# Changing a nanobody at a helical site on a PTS EIIA domain

The target was a PTS EIIA type-2 domain-containing protein from a candidate division WOR-3 bacterium, and the sequence used may represent a single domain of it. The site considered here was a mostly helical surface toward its C-terminal end, and the binder was a 119-residue nanobody (VHH).

Target sequence: MNLRDIVLPELAFDAPPVGTQEQLFDLIADRLLTAGITTDHDSLIEGFRKREELCSTGVGHGVALPHSATDAVDRIIVVVTRVNPALDWHARDNEPVSLVVALISPPSLYSVYLQVLAALARALHLEPVRRLALNAPTAADAAKIIATIAQKQEEGTEGLIEPVC

Starting nanobody: EVQLVESGGGLVQPGGSLRLSCAASGFTSDDYAMSWVRQAPGKGLEWVSYIIQEAGIINYADSVKGRFTISRDNSKNTLYLQMNSLRAEDTASYYCAREDLDTNEDPVWGQGTLVTVSS

Predicted complex (target, then binder):
């Protein structure tokens, strides 16, 4: 599995100011719609909403990892976006979120999806990854940093999947 | 042990050039994020440039873009900073730093090399 084919720098973006999680999910879905990756904008938003209703996808330290299994896509996709001002994500550490790494996958790829989710979570727990991604010159560079380090996490610890929540 | 040794600092006139070197030992510098950080007299640390070779990323502070170039020579395990069109405000101690992006360990720093840009 090559995370550089899943974490797509061309989809990464710096969001305009948004006030809610739903507004950000709308922007992510619009990005995927415009890129031709989905034809079902509303199902993407619904998937993120349903996952957030279970518990926050905030991983702490200003970072969120929203994720959804949905038939709205036919492959695993990760979209990196940076948000200023930071959004309330109801994370356990009560820190608002400035870096959002959204993972979307068809349900048929659930096993790989869990491995990707775990690798991203482990990478985002590393302070230098969060700092360099947030301060990268572009959102595309932030995506490259995250993909590079998550690939190292996946190669080192296959089968040890402990998703947040 | 991991060590970083900077060299190439000195006194130079405005508009001049210098090349700083950072010799790395105890590891290969192409496996980590490598950066140049400077500290002007009486001021805080300012990040100048970094390279993350595995990600294919090179970045510069706005204050040095177009004048400074970061590079590596992997055969010599050495990081360089080519500084052109130097200005008085570039006067600082320049530090080489290694950041391990796959742990939460503190950065490894060199001892610094002084660059003075003055008439």

Residues are numbered sequentially along each chain, so the nanobody positions do not follow an antibody numbering scheme. The site ran from His125 to Gln153 of the target, with Arg4 nearby. It mixed nonpolar residues, including Leu126, Pro128, Leu132, Pro137, Ile145 and Ile149, with charged ones such as Glu127, Arg131, Asp141, Lys144 and Lys152.

None of these nanobodies was made or assayed; both the structures and the binding effects are predictions. Each mutant was built on, and compared with, the best design up to that point, which I call the template. The first template was the starting nanobody, which could not be placed on the target with any confidence.

## N104Y

Consider N104Y, in CDR3, which was predicted to worsen binding. The change replaced a small polar amide with a large aromatic ring. Neither the template nor the mutant had a dependable position on the target, so no particular contact could be blamed. Asn104 stayed.

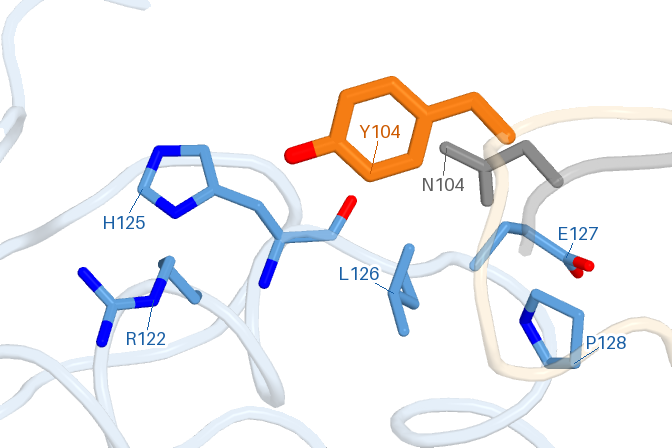
The N104Y change, with the old side chain in gray, the new one in orange, and target residues Arg122, His125, Leu126, Glu127 and Pro128 in blue. Each close-up shows one of several predicted models, with close polar atoms joined by dashes; the text goes by what most predictions agree on, which may be fewer bonds.

## T103V

Against the target, the T103V mutant was predicted to perform on par with the template. Valine has nearly the shape of threonine, with a methyl in place of the hydroxyl, so this was a conservative change to CDR3. The binding mode was uncertain before and after, and the change was not kept.

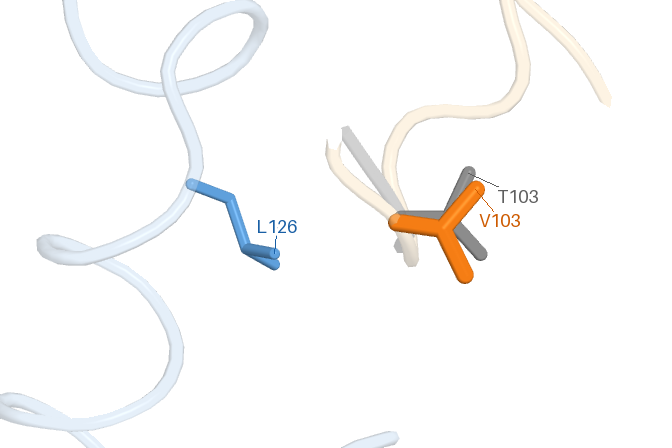
The T103V change, shown with target Leu126.

## N104I

One would expect the N104I mutant to bind the target more weakly than the template did. This time the CDR3 amide gave way to a branched aliphatic group, and again there was no trustworthy complex to inspect. With tyrosine and isoleucine both disfavored, one could tentatively infer that the small size or the polarity of Asn104 mattered. The template was unchanged.

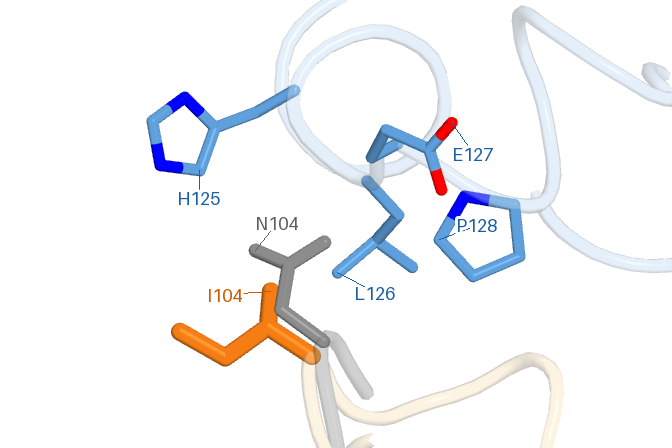
The N104I change, shown with target His125, Leu126, Glu127 and Pro128.

## D31Q and I57H

D31Q and I57H were evaluated together for their effect on binding, and the prediction was unfavorable. The first removed a negative charge from CDR1 while keeping the position polar, and the second exchanged an aliphatic side chain in CDR2 for an imidazole. The placement remained unreliable, and the effects of the two changes could not be separated. Neither was carried forward.

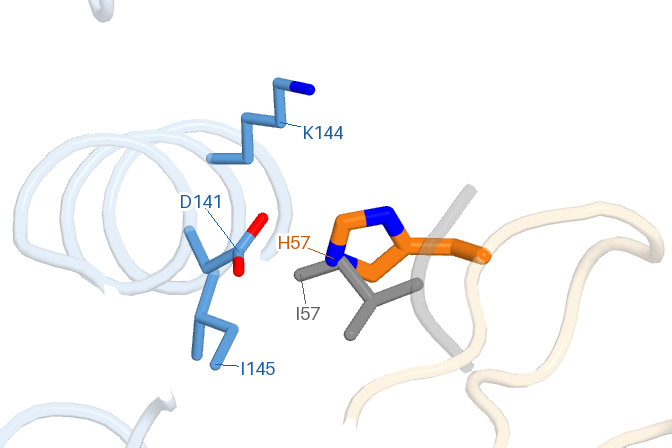
The I57H change, shown with target Asp141, Lys144 and Ile145.

## I57Y

In the presence of I57Y, modelled binding appeared diminished. Tyrosine offers plenty of nonpolar surface, but it is longer and flatter than isoleucine and ends in a hydroxyl. This CDR2 position may have preferred a compact aliphatic shape, although there were no credible contacts against which to check that idea. Ile57 was retained.

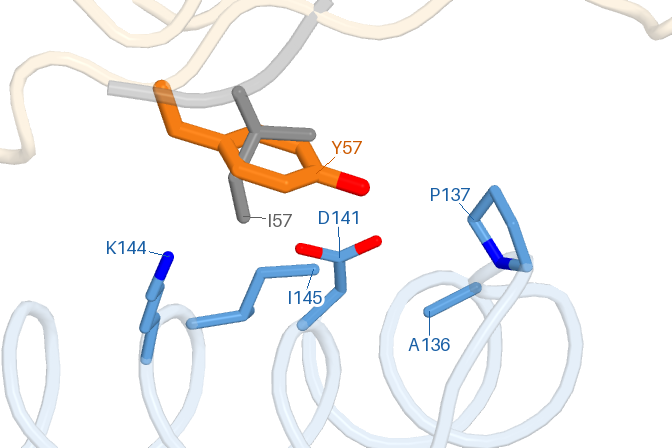
The I57Y change, shown with target Ala136, Pro137, Asp141, Lys144 and Ile145.

## D31V and I58T

The mutant carrying D31V and I58T should, by prediction, bind the target far more avidly than the template. For the first time the nanobody took up a well-defined position. Val31, in CDR1, lay against target Ile149 and Lys152, whereas Thr58, in CDR2, only grazed target Pro137.

Valine suits a surface made of an isoleucine and the aliphatic stem of a lysine, where an aspartate would be costly to strip of water. That made D31V the likelier contributor, but neither change was tried alone, and Thr58 could have acted through the shape of CDR2. Both went into the new template.

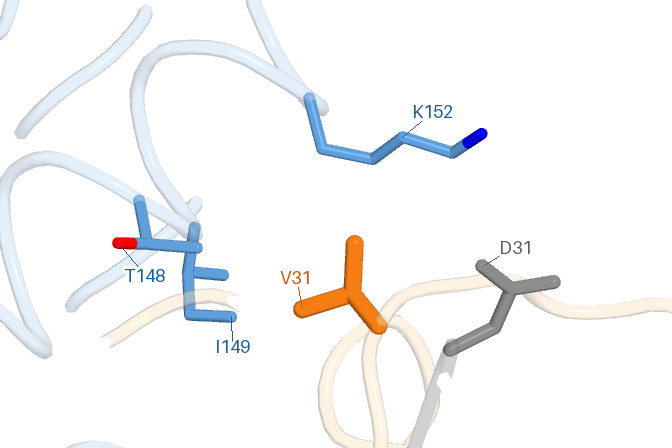
The D31V change, with the old binder laid onto the new pose, shown with target Thr148, Ile149 and Lys152.

## I57Q

Consider next I57Q, which was computed to worsen binding greatly. In the template, Ile57 of CDR2 rested against target Asp141 and Ile145, and with glutamine there the complex was no longer well defined. A flexible polar amide was probably a poor substitute for a hydrocarbon beside Ile145. Together with the earlier tyrosine result, this suggested that both shape and nonpolar character counted, and the template kept its isoleucine.

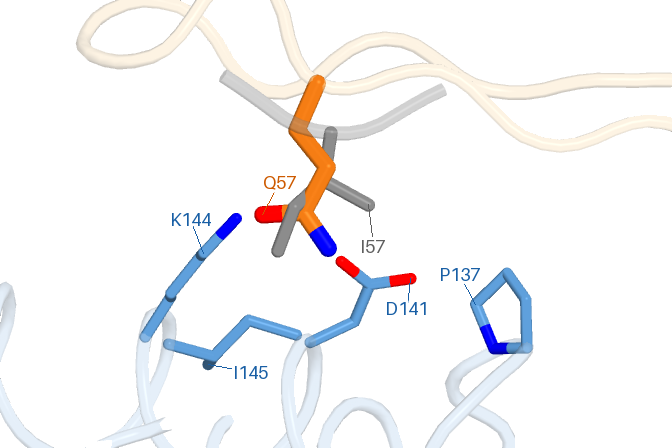
The I57Q change, shown with target Pro137, Asp141, Lys144 and Ile145.

## Y50L and E54L

Against the target, the mutant with Y50L and E54L was predicted to perform worse than the template. Both changes lay in CDR2. Tyr50 had leaned on target Leu132, but the shorter leucine found no consistent partner. Glu54 had formed a salt bridge with target Arg4 and touched target Thr148. Leu54 kept the Thr148 contact, but engaged Arg4 through a backbone hydrogen bond instead.

The cost could have come from the lost aromatic contact, the lost charge pair, or both. Neither change was kept.

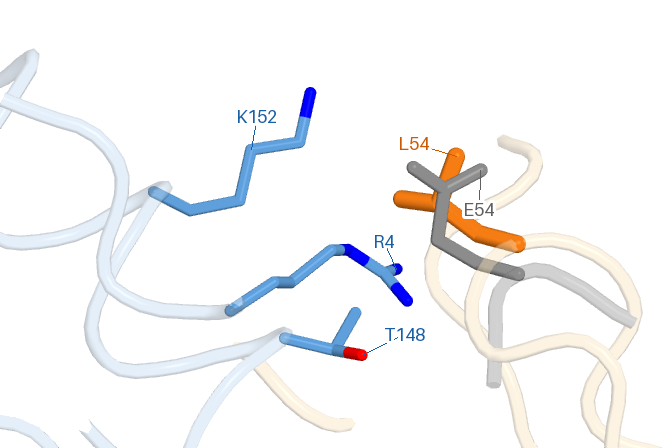
The E54L change, shown with target Arg4, Thr148 and Lys152.

## V31N and N104T

One would expect the mutant with V31N and N104T to bind far more weakly than the template. Val31 had covered target Ile149 and Lys152, while Asn104 had sat against target Leu126 and hydrogen-bonded to the backbone of target Glu127. After the changes, the nanobody could not be reliably placed.

Asparagine returned a polar group to position 31, beside a nonpolar patch, and threonine at position 104 may have been too short to reach the target backbone. Either could account for the result, and both were discarded.

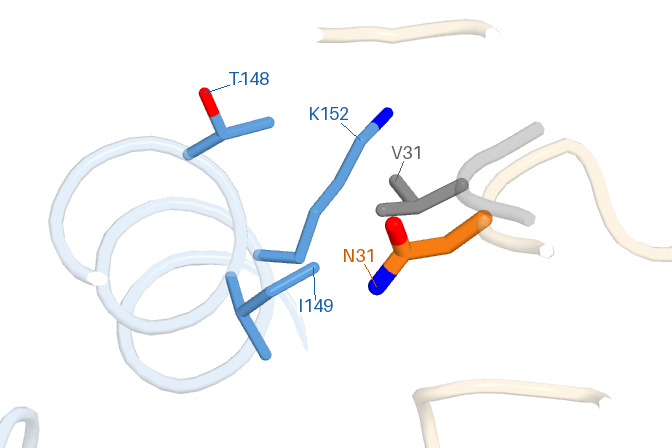
The V31N change, shown with target Thr148, Ile149 and Lys152.

## A55P

A55P was evaluated for its effect on binding, and the computed verdict was favorable. Ala55, in CDR2, had only brushed target Lys144, Ile145 and Thr148, whereas proline settled against this stretch of helix. Neighboring binder residues gained contacts too, Ile52 with target Leu132 and Ile57 with target Pro137.

The proline ring adds nonpolar surface and restricts the backbone, so it plausibly both filled a gap and seated the loop more closely. This mutant became the template.

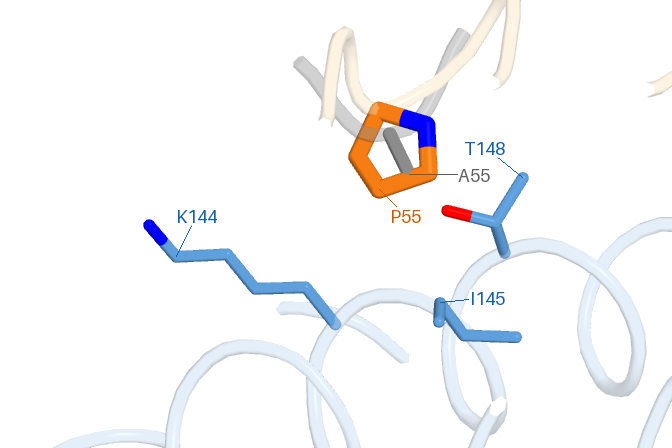
The A55P change, shown with target Lys144, Ile145 and Thr148.

## T103S

In the presence of T103S, predicted binding appeared essentially unaffected. Threonine and serine alike made only glancing contact with target Leu126 and Pro128, so the missing methyl probably had little to do. That agreed with the neutral result for valine at this CDR3 position.

Elsewhere, the salt bridge between binder Glu54 and target Arg4 disappeared without an evident penalty, hinting that it was dispensable in this template. Thr103 stayed.

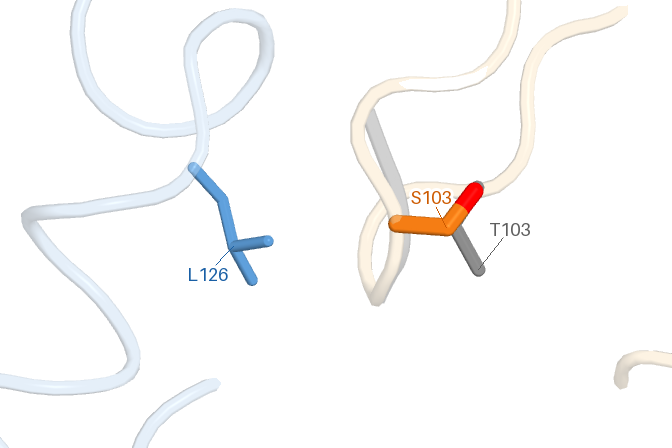
The T103S change, shown with target Leu126.

## L101F

The L101F mutant should, on the modelling, bind far less avidly than the template. Leu101, in CDR3, had nestled among target Pro128, Leu132 and Ile149, and with phenylalanine the binding mode became uncertain. Both side chains are hydrophobic, so the likely problem was fit: a broad, rigid ring may not have entered the space that leucine occupied. The change was dropped.

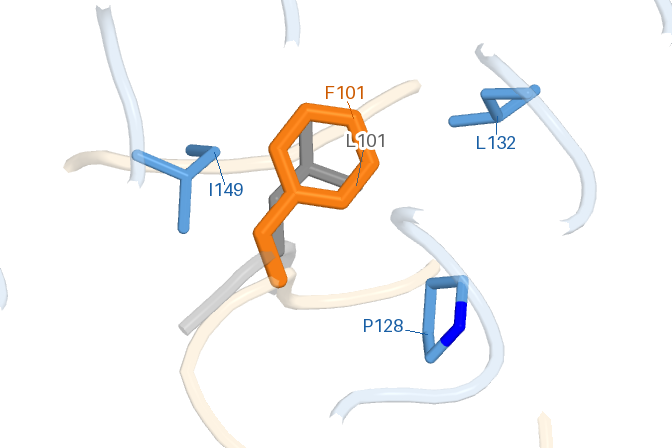
The L101F change, shown with target Pro128, Leu132 and Ile149.

## I57A and L101T

Consider I57A with L101T, a combination predicted to weaken binding severely. Ile57 had been in contact with target Pro137, Asp141 and Ile145, and Leu101 with target Pro128, Leu132 and Ile149. No convincing complex emerged for the mutant.

Both changes removed hydrocarbon from the interface, and threonine also brought a hydroxyl toward a nonpolar patch. Lost hydrophobic packing was a reasonable explanation, though the share belonging to each change was unknown. The template stood.

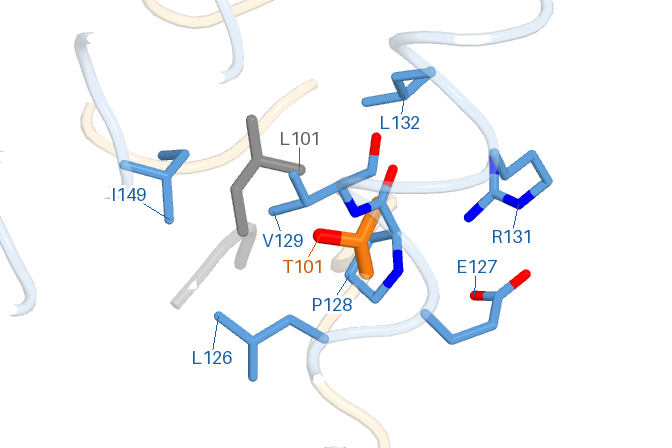
The L101T change, with the mutant laid onto the earlier design's pose, shown with target residues including Pro128, Leu132 and Ile149.

## G56P

Against the target, the G56P mutant was predicted to perform better than the template. Neither glycine nor proline at this CDR2 position made a persistent contact with the target, and binder Glu99 actually lost its contact with target Pro128. The contacts therefore did not explain the gain.

One possibility is that replacing a flexible glycine next to Pro55 stiffened the loop in a shape suited to binding, reducing the entropic cost of forming the complex. G56P joined the template.

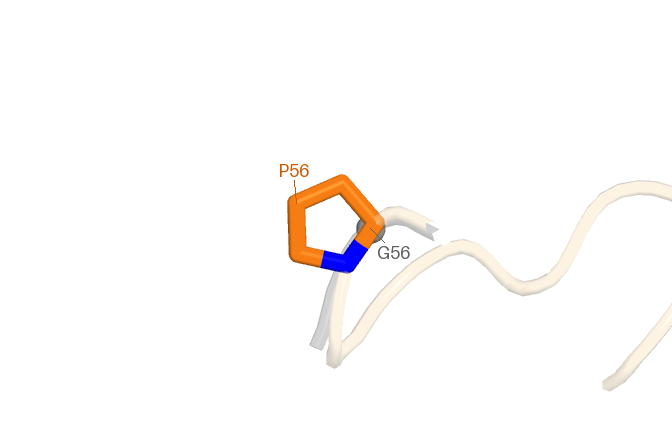
The G56P change, with no target residue near enough to be drawn.

## N104V

One would expect the N104V mutant to bind much more weakly than the template. Asn104 had hydrogen-bonded to the backbone of target His125 and Glu127 while resting on target Leu126. Valine lost those bonds and only skimmed Leu126.

A nearby leucine might seem to invite a hydrophobic partner, but exposed backbone needs polar groups at the right distance. An amide with the reach of asparagine seemed to meet that need, an inference consistent with the earlier tyrosine, isoleucine and threonine mutants. Asn104 was kept.

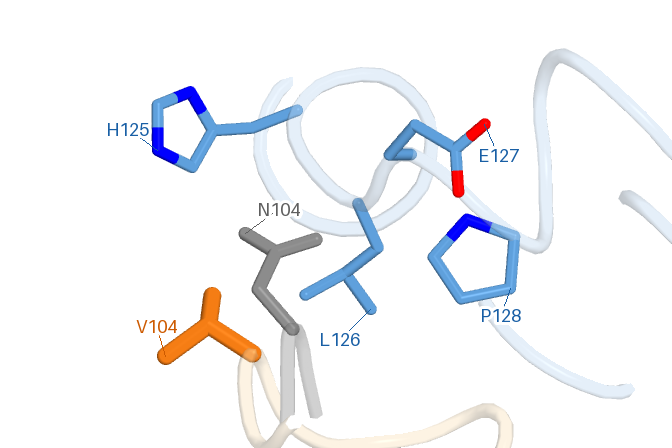
The N104V change, shown with target His125, Leu126, Glu127 and Pro128.

## The design with D31V, A55P, G56P and I58T

The best design overall carried D31V, A55P, G56P and I58T. It was predicted to bind far better than the starting nanobody, and its interface was modelled with confidence.

Final sequence: EVQLVESGGGLVQPGGSLRLSCAASGFTSDVYAMSWVRQAPGKGLEWVSYIIQEPPITNYADSVKGRFTISRDNSKNTLYLQMNSLRAEDTASYYCAREDLDTNEDPVWGQGTLVTVSS

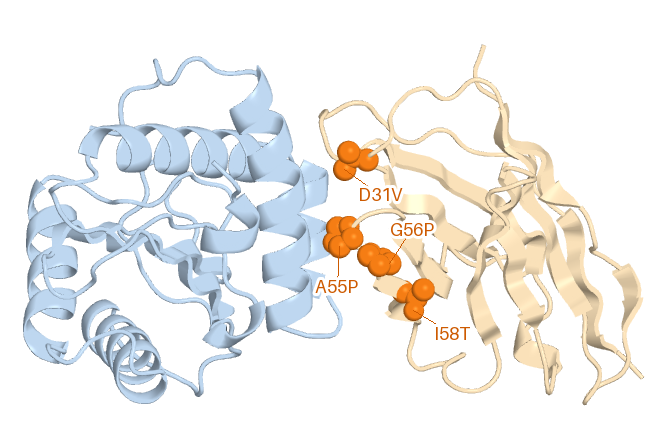
The whole final complex, with the target in pale blue, the binder in pale orange, and the side chains changed by D31V, A55P, G56P and I58T as orange spheres.

## What this target wants from a binder

The predictions favored closely fitting nonpolar side chains over the target's Leu132, Ile145 and Ile149. On the binder, Val31 met Ile149 and Lys152, Leu101 spanned Leu132 and Ile149, and Ile57 lay against Pro137, Asp141 and Ile145. Binder Tyr50 and Ile52 completed the cover over Leu132. In CDR2 the predictions also favored proline at position 55, against the target helix, and at position 56, where the benefit was probably conformational.

Polar contacts surrounded this core. Binder Asn104 bonded to the backbone of target His125 and Glu127, and every mutant that replaced it was predicted to bind less well. Binder Asn59 bonded to the backbone of target Asn135, while binder Asp30 and Glu99 formed salt bridges with target Lys152 and Arg131, respectively, although Glu99 also sat near the like charge of target Glu127. Positions 30, 59 and 99 were never varied, so their importance was not established. Position 103, at the margin, tolerated both valine and serine.

The predictions argued against an aromatic ring at position 101, a polar or aromatic replacement for Ile57, and a hydrophobic replacement for Asn104. On the weaker evidence of paired changes, they also discouraged a polar residue at position 31, smaller side chains at 57 and 101, and leucines at 50 and 54. Overall, they favored compact aliphatic groups on the nonpolar patch, an amide facing the exposed backbone, and a restrained CDR2.